# Nanobody design against a Patescibacteria response regulatory domain

The target was a response regulatory domain-containing protein from the Patescibacteria group.

Target sequence: MGAKKTASRKEGKGGANTLVLVVEDDKFLRDLMVQKLKREGFAVDEAMDGEEALKHAKEITPSIILLDLILPGIDGFEVLRQLKAEAKNANVPVIILSNLGQREDIEKGMSLGAADFLIKAHFTPGEIVAKVKSIVGG

Starting nanobody, numbered sequentially rather than by an antibody scheme: QVQLQESGGGLVQAGGSLRLSCAASGYDFSKLTFGWYRQAPGKEREFVAAIETDGSTNYADSVKGRFTISRDNAKNTVYLQMNSLKPEDTAVYYCAAVEELYFATSYWGQGTQVTVSS

Backbone model:
Amino acid sequence: MGAKKTASRKEGKGGANTLVLVVEDDKFLRDLMVQKLKREGFAVDEAMDGEEALKHAKEITPSIILLDLILPGIDGFEVLRQLKAEAKNANVPVIILSNLGQREDIEKGMSLGAADFLIKAHFTPGEIVAKVKSIVGG
Amino acid sequence: QVQLQESGGGLVQAGGSLRLSCAASGYDFSKLTFGWYRQAPGKEREFVAAIETDGSTNYADSVKGRFTISRDNAKNTVYLQMNSLKPEDTAVYYCAAVEELYFATSYWGQGTQVTVSS
């Protein structure tokens, strides 16, 4: 009767039918995040600013959105407000990723309906992918 | 604070090879992820290759099998070995880095010109 503590994980929960929208204006950070998500089996769409993010969210409904607050054009708080104002996106989890970490910013993001607020300097891209899995896998 | 300096660009005939170097300073080299990007005239800067802190690599499809990114932590240097060069590889090549601690943002070098003649 051997020890039977195997991880009973099936093939990844973030399969190809799960779409992540990555909203990030820094090209290298965005490319790294997209690459890691695709490696984990996610479909990935990307936006470099708030206007592009809102356009993509109107055209398709992502399963989850990674949203930077500091964006050229419309800032990330306004993007979040507009996303949540549309019925089709109201239940789409949005994880805020930001270099801003003041309590007021966190409170504002959560009050606008973010699913989580992650300070970028506290997480590697791989740890952010793990957060995505924990939210969409459930 | 991260400073990046590329070298090794130049003129090479199609089918030839070049090795680009990127010297990094101003941060713990072992805690940086590096990338190479390139920009041809009139085009947007495009991803070429990346190497993470654990040595994991990724490549653009257009360069797979021809280009190799590597890092030497003892010399604080990242390399891009470019083999079987084509005229379409002609571009300014930029080294980029991302730190994983406080104020995660990207840093960029000034670029080095690679010209592949037919």
């Amino acid at each position: 009767m051997g020890a039977k503590k195997t991880a009973s994980r099936k093939e990844g929960k973030g399969g190809a039918n799960t779409l992540v929208l990555v909203v990030e204006d820094d090209k290298f950070l965005r490319d790294l995040m997209v690459q890691k998500l695709k490696r984990e089996g996610f479909a990935v769409d990307e936006a470099m600013d708030g206007e592009e993010a809102l356009k993509h969210a109107k055209e398709i409904t992502p399963s989850i959105i990674l949203l930077d607050l500091i964006l050229p054009g419309i800032d990330g708080f306004e993007v979040l407000r507009q996303l949540k104002a549309e019925a089709k996106n109201a239940n789409v989890p949005v994880i805020i990723l930001s270099n801003l970490g003041q309590r007021e910013d966190i409170e504002k993001g959560m009050s606008l309906g973010a699913a989580d607020f992650l300070i970028k300097a506290h997480f590697t891209p791989g740890e952010i992918v793990a957060k995505v899995k924990s939210i969409v896998g459930g | 604070q991260v400073q990046l300096q590329e070298s090794g660009g130049g003129l090479v005939q199609a089918g030839g090879s070049l090795r680009l170097s990127c010297a990094a300073s101003g941060y713990d080299f072992s805690k940086l992820t590096f990338g190479w990007y390139r920009q041809a005239p009139g085009k947007e800067r495009e991803f070429v290759a990346a190497i993470e802190t654990d040595g994991s690599t990724n490549y653009a499809d257009s360069v797979k099998g021809r280009f190799t990114i590597s890092r030497d932590n003892a010399k604080n240097t990242v390399y891009l070995q470019m083999n079987s060069l084509k005229p379409e590889d002609t571009a300014v090549y930029y080294c980029a880095a991302v730190e994983e601690l406080y104020f995660a943002t990207s840093y960029w070098g000034q670029g080095t010109q690679v010209t592949v003649s037919s």

All structures and outcomes here were predicted computationally, and none was tested by experiment.

## Design 1: F34K/A104H

When introduced into the starting binder, F34K/A104H greatly impaired predicted binding. In CDR3, Ala104 had rested against the target's Lys120, whereas histidine only grazed it, along with Leu29 and Asn99. Position 34 in CDR1 had little target contact either way, so any harm from lysine may have arisen within the nanobody's fold. Both changes were dropped.

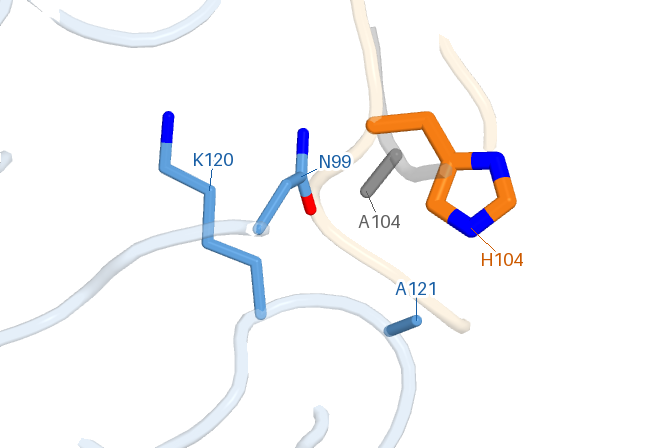
A104H near target Asn99, Lys120 and Ala121, with the old side chain gray, the new one orange and target residues blue. Throughout, dashed lines are the polar contacts of just the one model drawn; only those that persist from model to model count as bonds in the text.

## Design 2: S56I/A104G

With S56I/A104G, the binder was predicted to hold the target more firmly, and both changes were kept. Ile56 in CDR2 just reached target Arg39, while Gly104 gave up alanine's contact with target Lys120. The binder's Tyr102 gained contact with target Leu97. Glycine's flexibility may have let CDR3 settle more favorably, although neither change was tested alone.

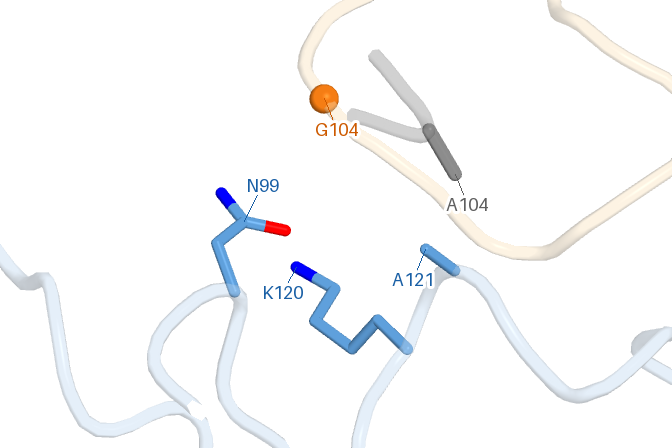
A104G beside target Asn99, Lys120 and Ala121.

## Design 3: A97Q/V98F/T105Y

Versus the best design so far, A97Q/V98F/T105Y was predicted to bind far worse and was discarded. The binder's Val98 had sat against target Phe28 and Leu29, while its Ala97 and Thr105 had made only light contacts. The variant could not be placed reliably, leaving its contacts unknown. All three side chains grew, so crowding was a plausible cause.

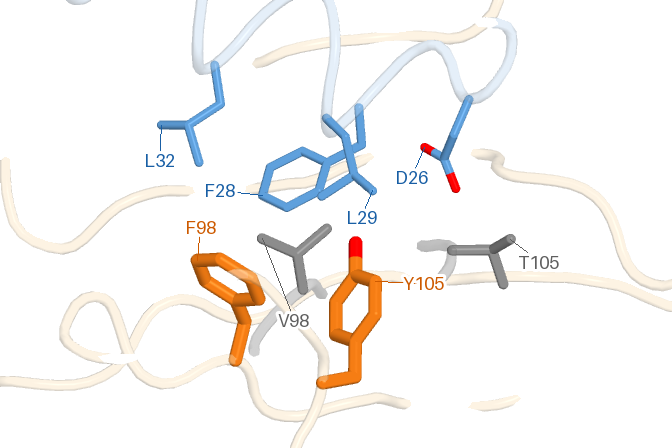
V98F/T105Y with target Asp26, Phe28, Leu29 and Leu32.

## Design 4: N58Y/T105S

Introducing N58Y/T105S improved predicted binding, and both changes were carried forward. In CDR2, Asn58 had leaned on target Gln35. Tyrosine lay along the target helix across Leu32, Gln35, Lys36 and Arg39, and hydrogen bonded to Lys36. An aromatic ring can cover both leucine and the carbon stems of long polar side chains. Since the binder's Ser105 only brushed target Asp26, tyrosine was the likelier contributor, though this was not isolated.

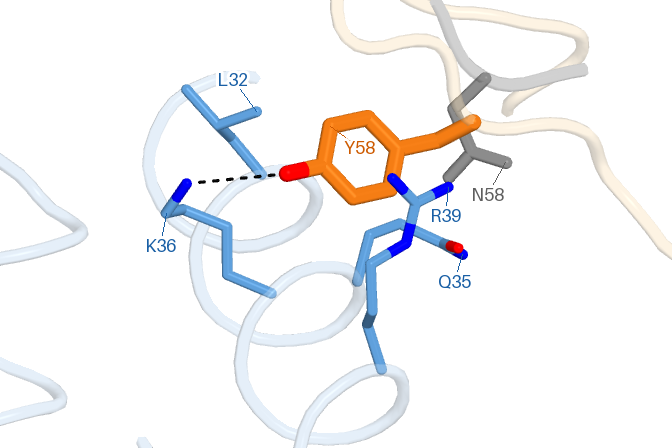
N58Y alongside target Leu32, Gln35, Lys36 and Arg39.

## Design 5: G35S/E100V

With G35S/E100V, the modelled binder held the target far less firmly, and neither change was kept. Ser35 pressed against target Phe28, which glycine had hardly reached, and that ring gained contact with the binder's Thr33 while leaving its Ala50. Val100, like glutamate before it, skimmed target Thr124 and Pro125. Even a small side chain at binder position 35 may have taken space that Phe28 needed.

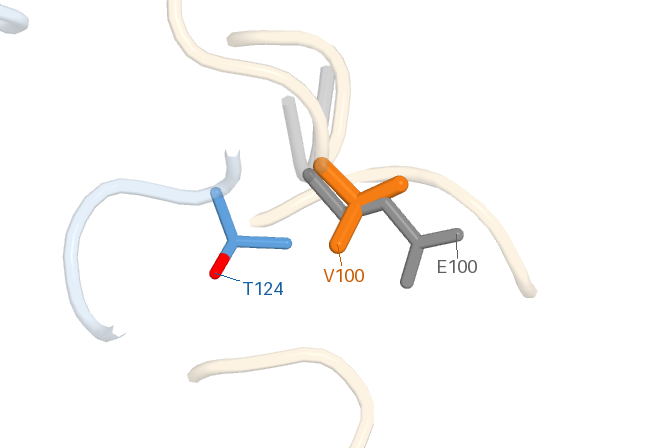
E100V near target Thr124.

## Design 6: E100A/F103L

Compared with the best design so far, E100A/F103L was predicted to bind about equally well and was not adopted. Binder position 100 remained peripheral. Leu103 kept phenylalanine's contacts with target Lys120 and Ala121 but not Asn99. The neighboring Tyr102 lost its hydrogen bond to target Glu24 and exchanged target Leu97 for Leu32. The loop apparently could rearrange at little net cost.

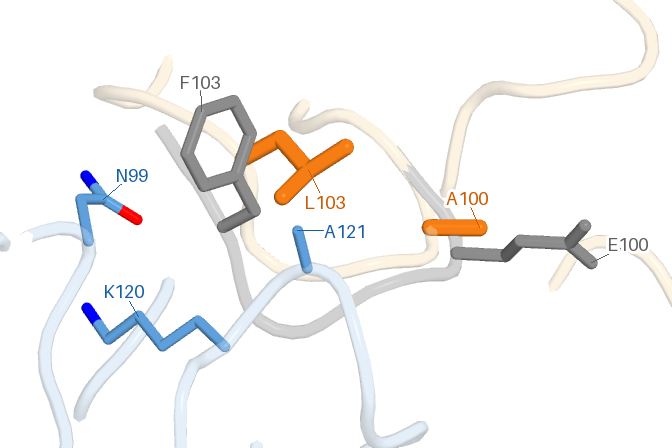
E100A/F103L with target Asn99, Lys120 and Ala121.

## Design 7: F34D/G35R/Y102T

When introduced into this binder, F34D/G35R/Y102T severely impaired predicted binding and was set aside. The binder's Tyr102 had nestled among target residues including Leu29, Met33, Leu97 and Ile128, with hydrogen bonds to Glu24 and the backbone of Phe123. No dependable arrangement emerged for the variant. Losing that ring could have been responsible, as could placing charges near the target's hydrophobic Phe28.

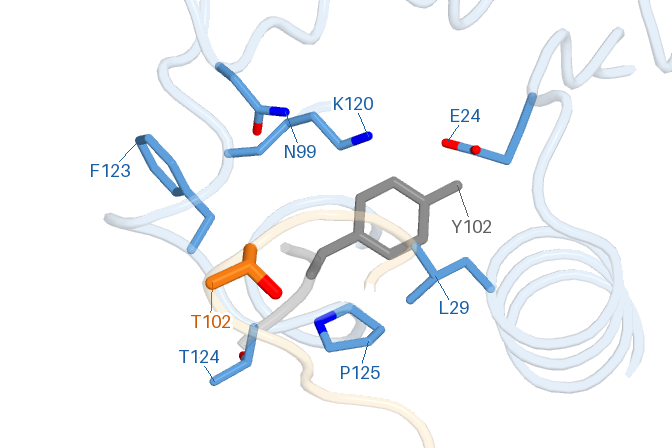
Y102T laid onto the earlier design's pose, with target Glu24, Leu29, Asn99, Lys120, Phe123, Thr124 and Pro125.

## Design 8: T33F/E52Q/Y58D

With T33F/E52Q/Y58D, the binder was expected to hold the target much less firmly, so the changes were dropped. Phe33 met target Leu32 more loosely than threonine had, and neutral Gln52 lost glutamate's salt bridge to target Lys36. Asp58 formed a salt bridge with target Arg39 but surrendered much of tyrosine's coverage of the helix. The new charge pair apparently could not offset these losses.

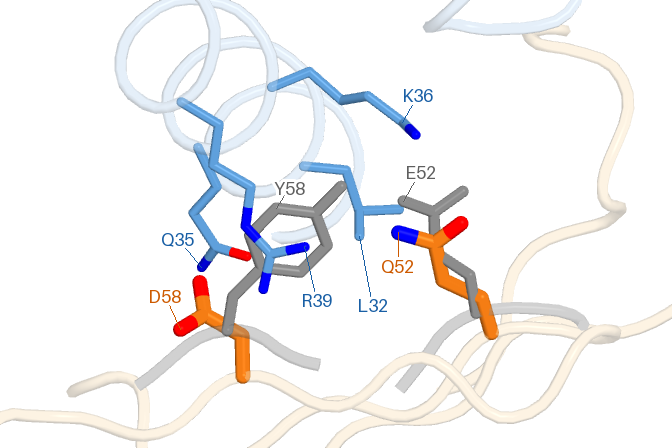
E52Q/Y58D beside target Leu32, Gln35, Lys36 and Arg39.

## Design 9: T33I/V98L/F103L

Versus the best design so far, T33I/V98L/F103L was predicted to bind better, and all three changes were kept. Ile33 retained target Leu32 and added Pro125, while Leu98 stayed against target Phe28 and Leu29. Leu103 now met target Leu29, Lys120 and Pro125, with a backbone hydrogen bond to Asn99. The binder's Tyr102 traded its contacts with target Glu24, Leu29 and Met33 for Ala121.

The aliphatic side chains probably fitted this largely nonpolar patch well together. F103L had brought no gain alongside E100A, suggesting that any contribution depended on its neighbors.

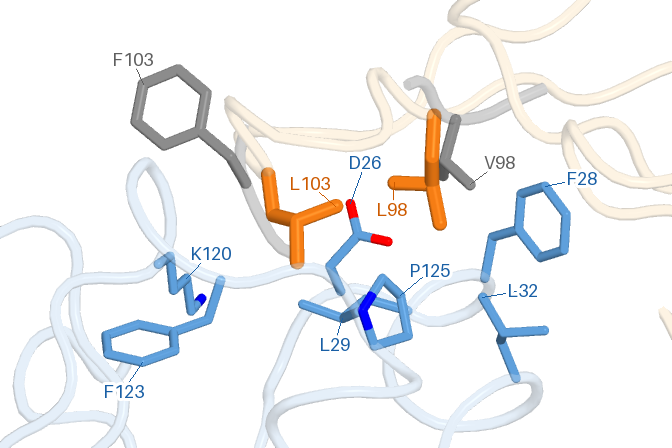
V98L/F103L with target Asp26, Phe28, Leu29, Leu32, Lys120, Phe123 and Pro125.

## Design 10: L103Y/G104F/S106V

Introducing L103Y/G104F/S106V sharply impaired computed binding, and none of the changes was retained. Tyr103 had no stable hold on the target, although Phe104 reached target Asn99 and Lys120. Val106 still lay against target Asp26 and Phe28 but lacked serine's hydrogen bonds to Asp26. Covering a carboxylate while removing its polar partner may have added to the cost of losing leucine's contacts.

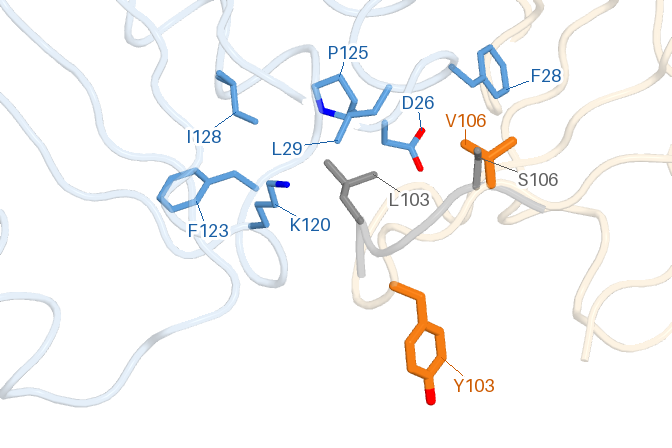
L103Y/S106V with target Asp26, Phe28, Leu29, Lys120, Phe123, Pro125 and Ile128.

## Design 11: L98G/L103H

With L98G/L103H, the modelled binder held the target less firmly and was not carried forward. Gly98 kept only a faint contact with target Phe28. His103 met target Lys120 and Ala121 but lost Leu29, Pro125 and the hydrogen bond to Asn99. Although the binder's Tyr102 recovered target Glu24, Leu29 and Met33, removing both leucines probably left the hydrophobic patch underfilled.

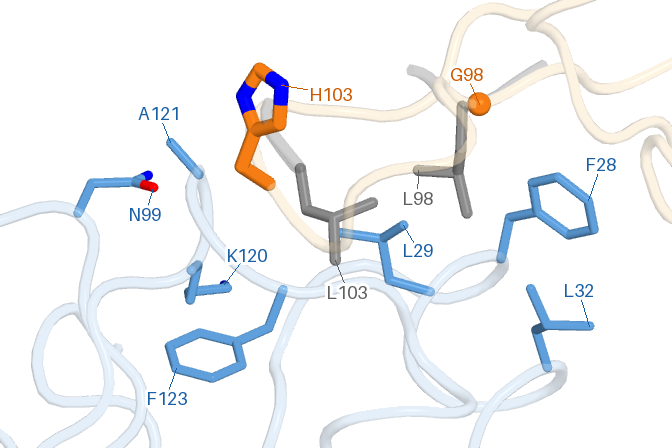
L98G/L103H with target Phe28, Leu29, Leu32, Asn99, Lys120, Ala121 and Phe123.

## Design 12: E52W/S106K

Against the best design so far, E52W/S106K was predicted to bind much worse and was rejected. The binder's Glu52 had formed a salt bridge with target Lys36, and its Ser106 had hydrogen bonded to target Asp26. The variant's placement was too uncertain to assign contacts. Bulkier residues may have disrupted either polar anchor, or both.

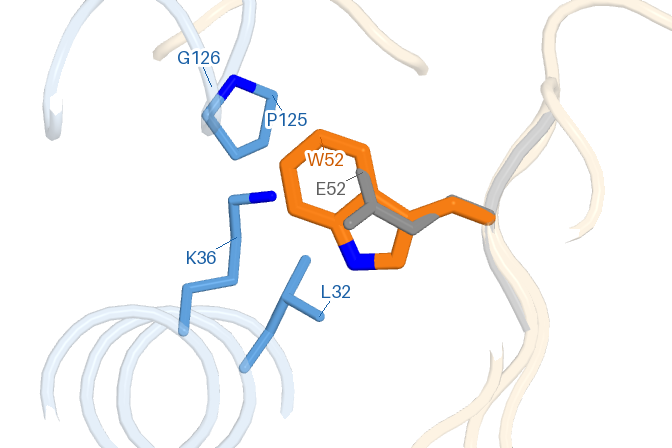
E52W laid onto the earlier design's pose, with target Leu32, Lys36, Pro125 and Gly126.

## Design 13: G35R/L101N

When introduced into this binder, G35R/L101N greatly weakened predicted binding and was discarded. Arg35 pressed against target Phe28, while Asn101, like leucine, made only glancing contacts around target Phe123. The binder's Ile33 lost target Leu32 and Pro125, and its Arg45 lost a backbone hydrogen bond to target Lys27. As with serine, filling the space left by Gly35 may have disturbed the surrounding fit.

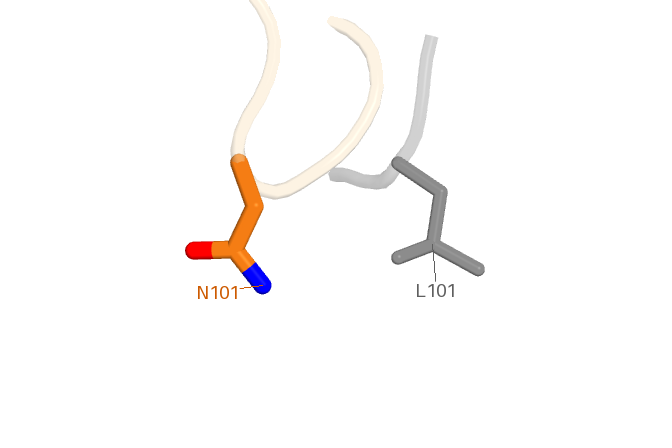
L101N, with the old binder laid onto the new pose and no target residue close enough to draw.

## Design 14: Y58Q/A96V/S105G

With Y58Q/A96V/S105G, the binder was predicted to hold the target less firmly, and the changes were dropped. Gln58 merely skimmed target Leu32, Gln35, Lys36 and Arg39, without tyrosine's hydrogen bond. Val96 preserved alanine's contact with target Phe28, and Gly105 remained at the fringe of target Asp26. Losing tyrosine was the most evident explanation, though the other changes could have contributed.

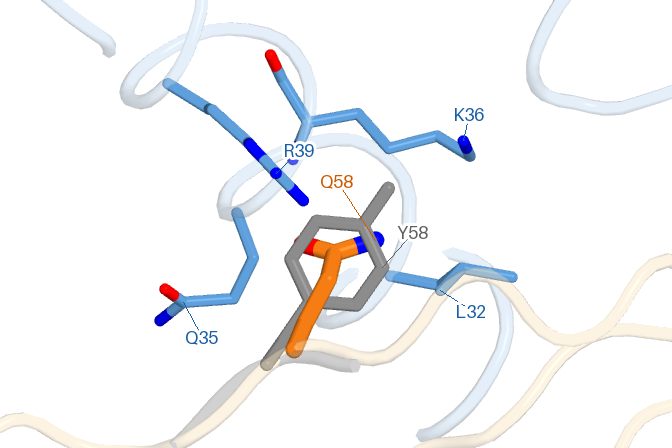
Y58Q alongside target Leu32, Gln35, Lys36 and Arg39.

## Design 15: F34W/S106K

Versus the best design so far, F34W/S106K was computed to bind far worse and was not kept. Lys106 lay against target Asp26 without forming a salt bridge, and lost serine's hydrogen bonds and its contact with target Phe28. Trp34, like phenylalanine, scarcely reached the target. An opposite charge seemed a poor substitute for well-placed hydrogen bonds, although tryptophan may also have strained the fold.

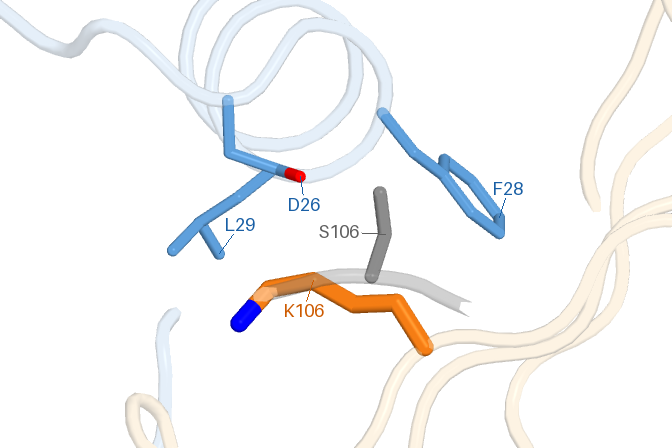
S106K near target Asp26, Phe28 and Leu29.

## The final design and what the predictions favored

Design 9 was the best overall, carrying T33I/S56I/N58Y/V98L/F103L/A104G/T105S. It was predicted to bind far better than the starting nanobody, with a confidently modelled interface.

Final sequence: QVQLQESGGGLVQAGGSLRLSCAASGYDFSKLIFGWYRQAPGKEREFVAAIETDGITYYADSVKGRFTISRDNAKNTVYLQMNSLKPEDTAVYYCAALEELYLGSSYWGQGTQVTVSS

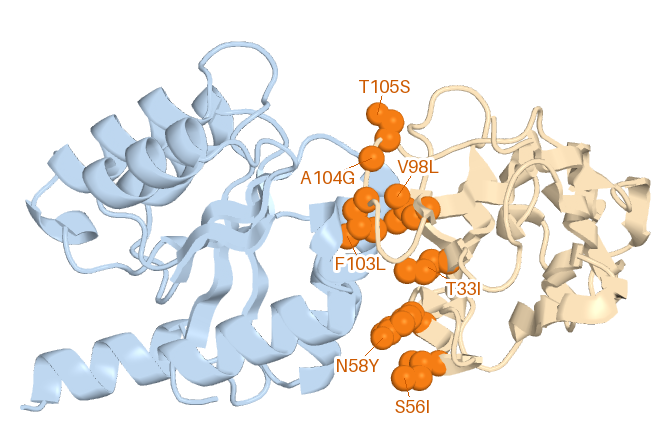
The final complex, with the target pale blue, the binder pale orange and side chains that differ from the start as orange spheres.

The predictions favored a close hydrophobic fit around target Phe28, Leu29, Leu32 and Pro125. The binder supplied it through medium-sized aliphatic side chains at Ile33, Leu98 and Leu103, with small Ala50 and Ala96 beside the Phe28 ring. Aromatic binder residues covered the target helix, Tyr58 from Leu32 to Arg39 and the framework's Tyr37 and Phe47 around Asp31.

They also favored specific polar partners: a small hydroxyl side chain at binder position 106 for target Asp26, and an acidic one at position 52 for target Lys36. Glycine suited binder positions 35 and 104, probably by leaving room.

On the binder, the predictions argued against adding a side chain at 35, placing large rings at 33, 98 or 104, stripping the side chain from 98, or replacing Phe34, Glu52, Tyr58, Tyr102 or Ser106. Because every design combined changes, these preferences remained inferences, best supported where different substitutions pointed the same way, as at positions 34, 35, 58 and 106.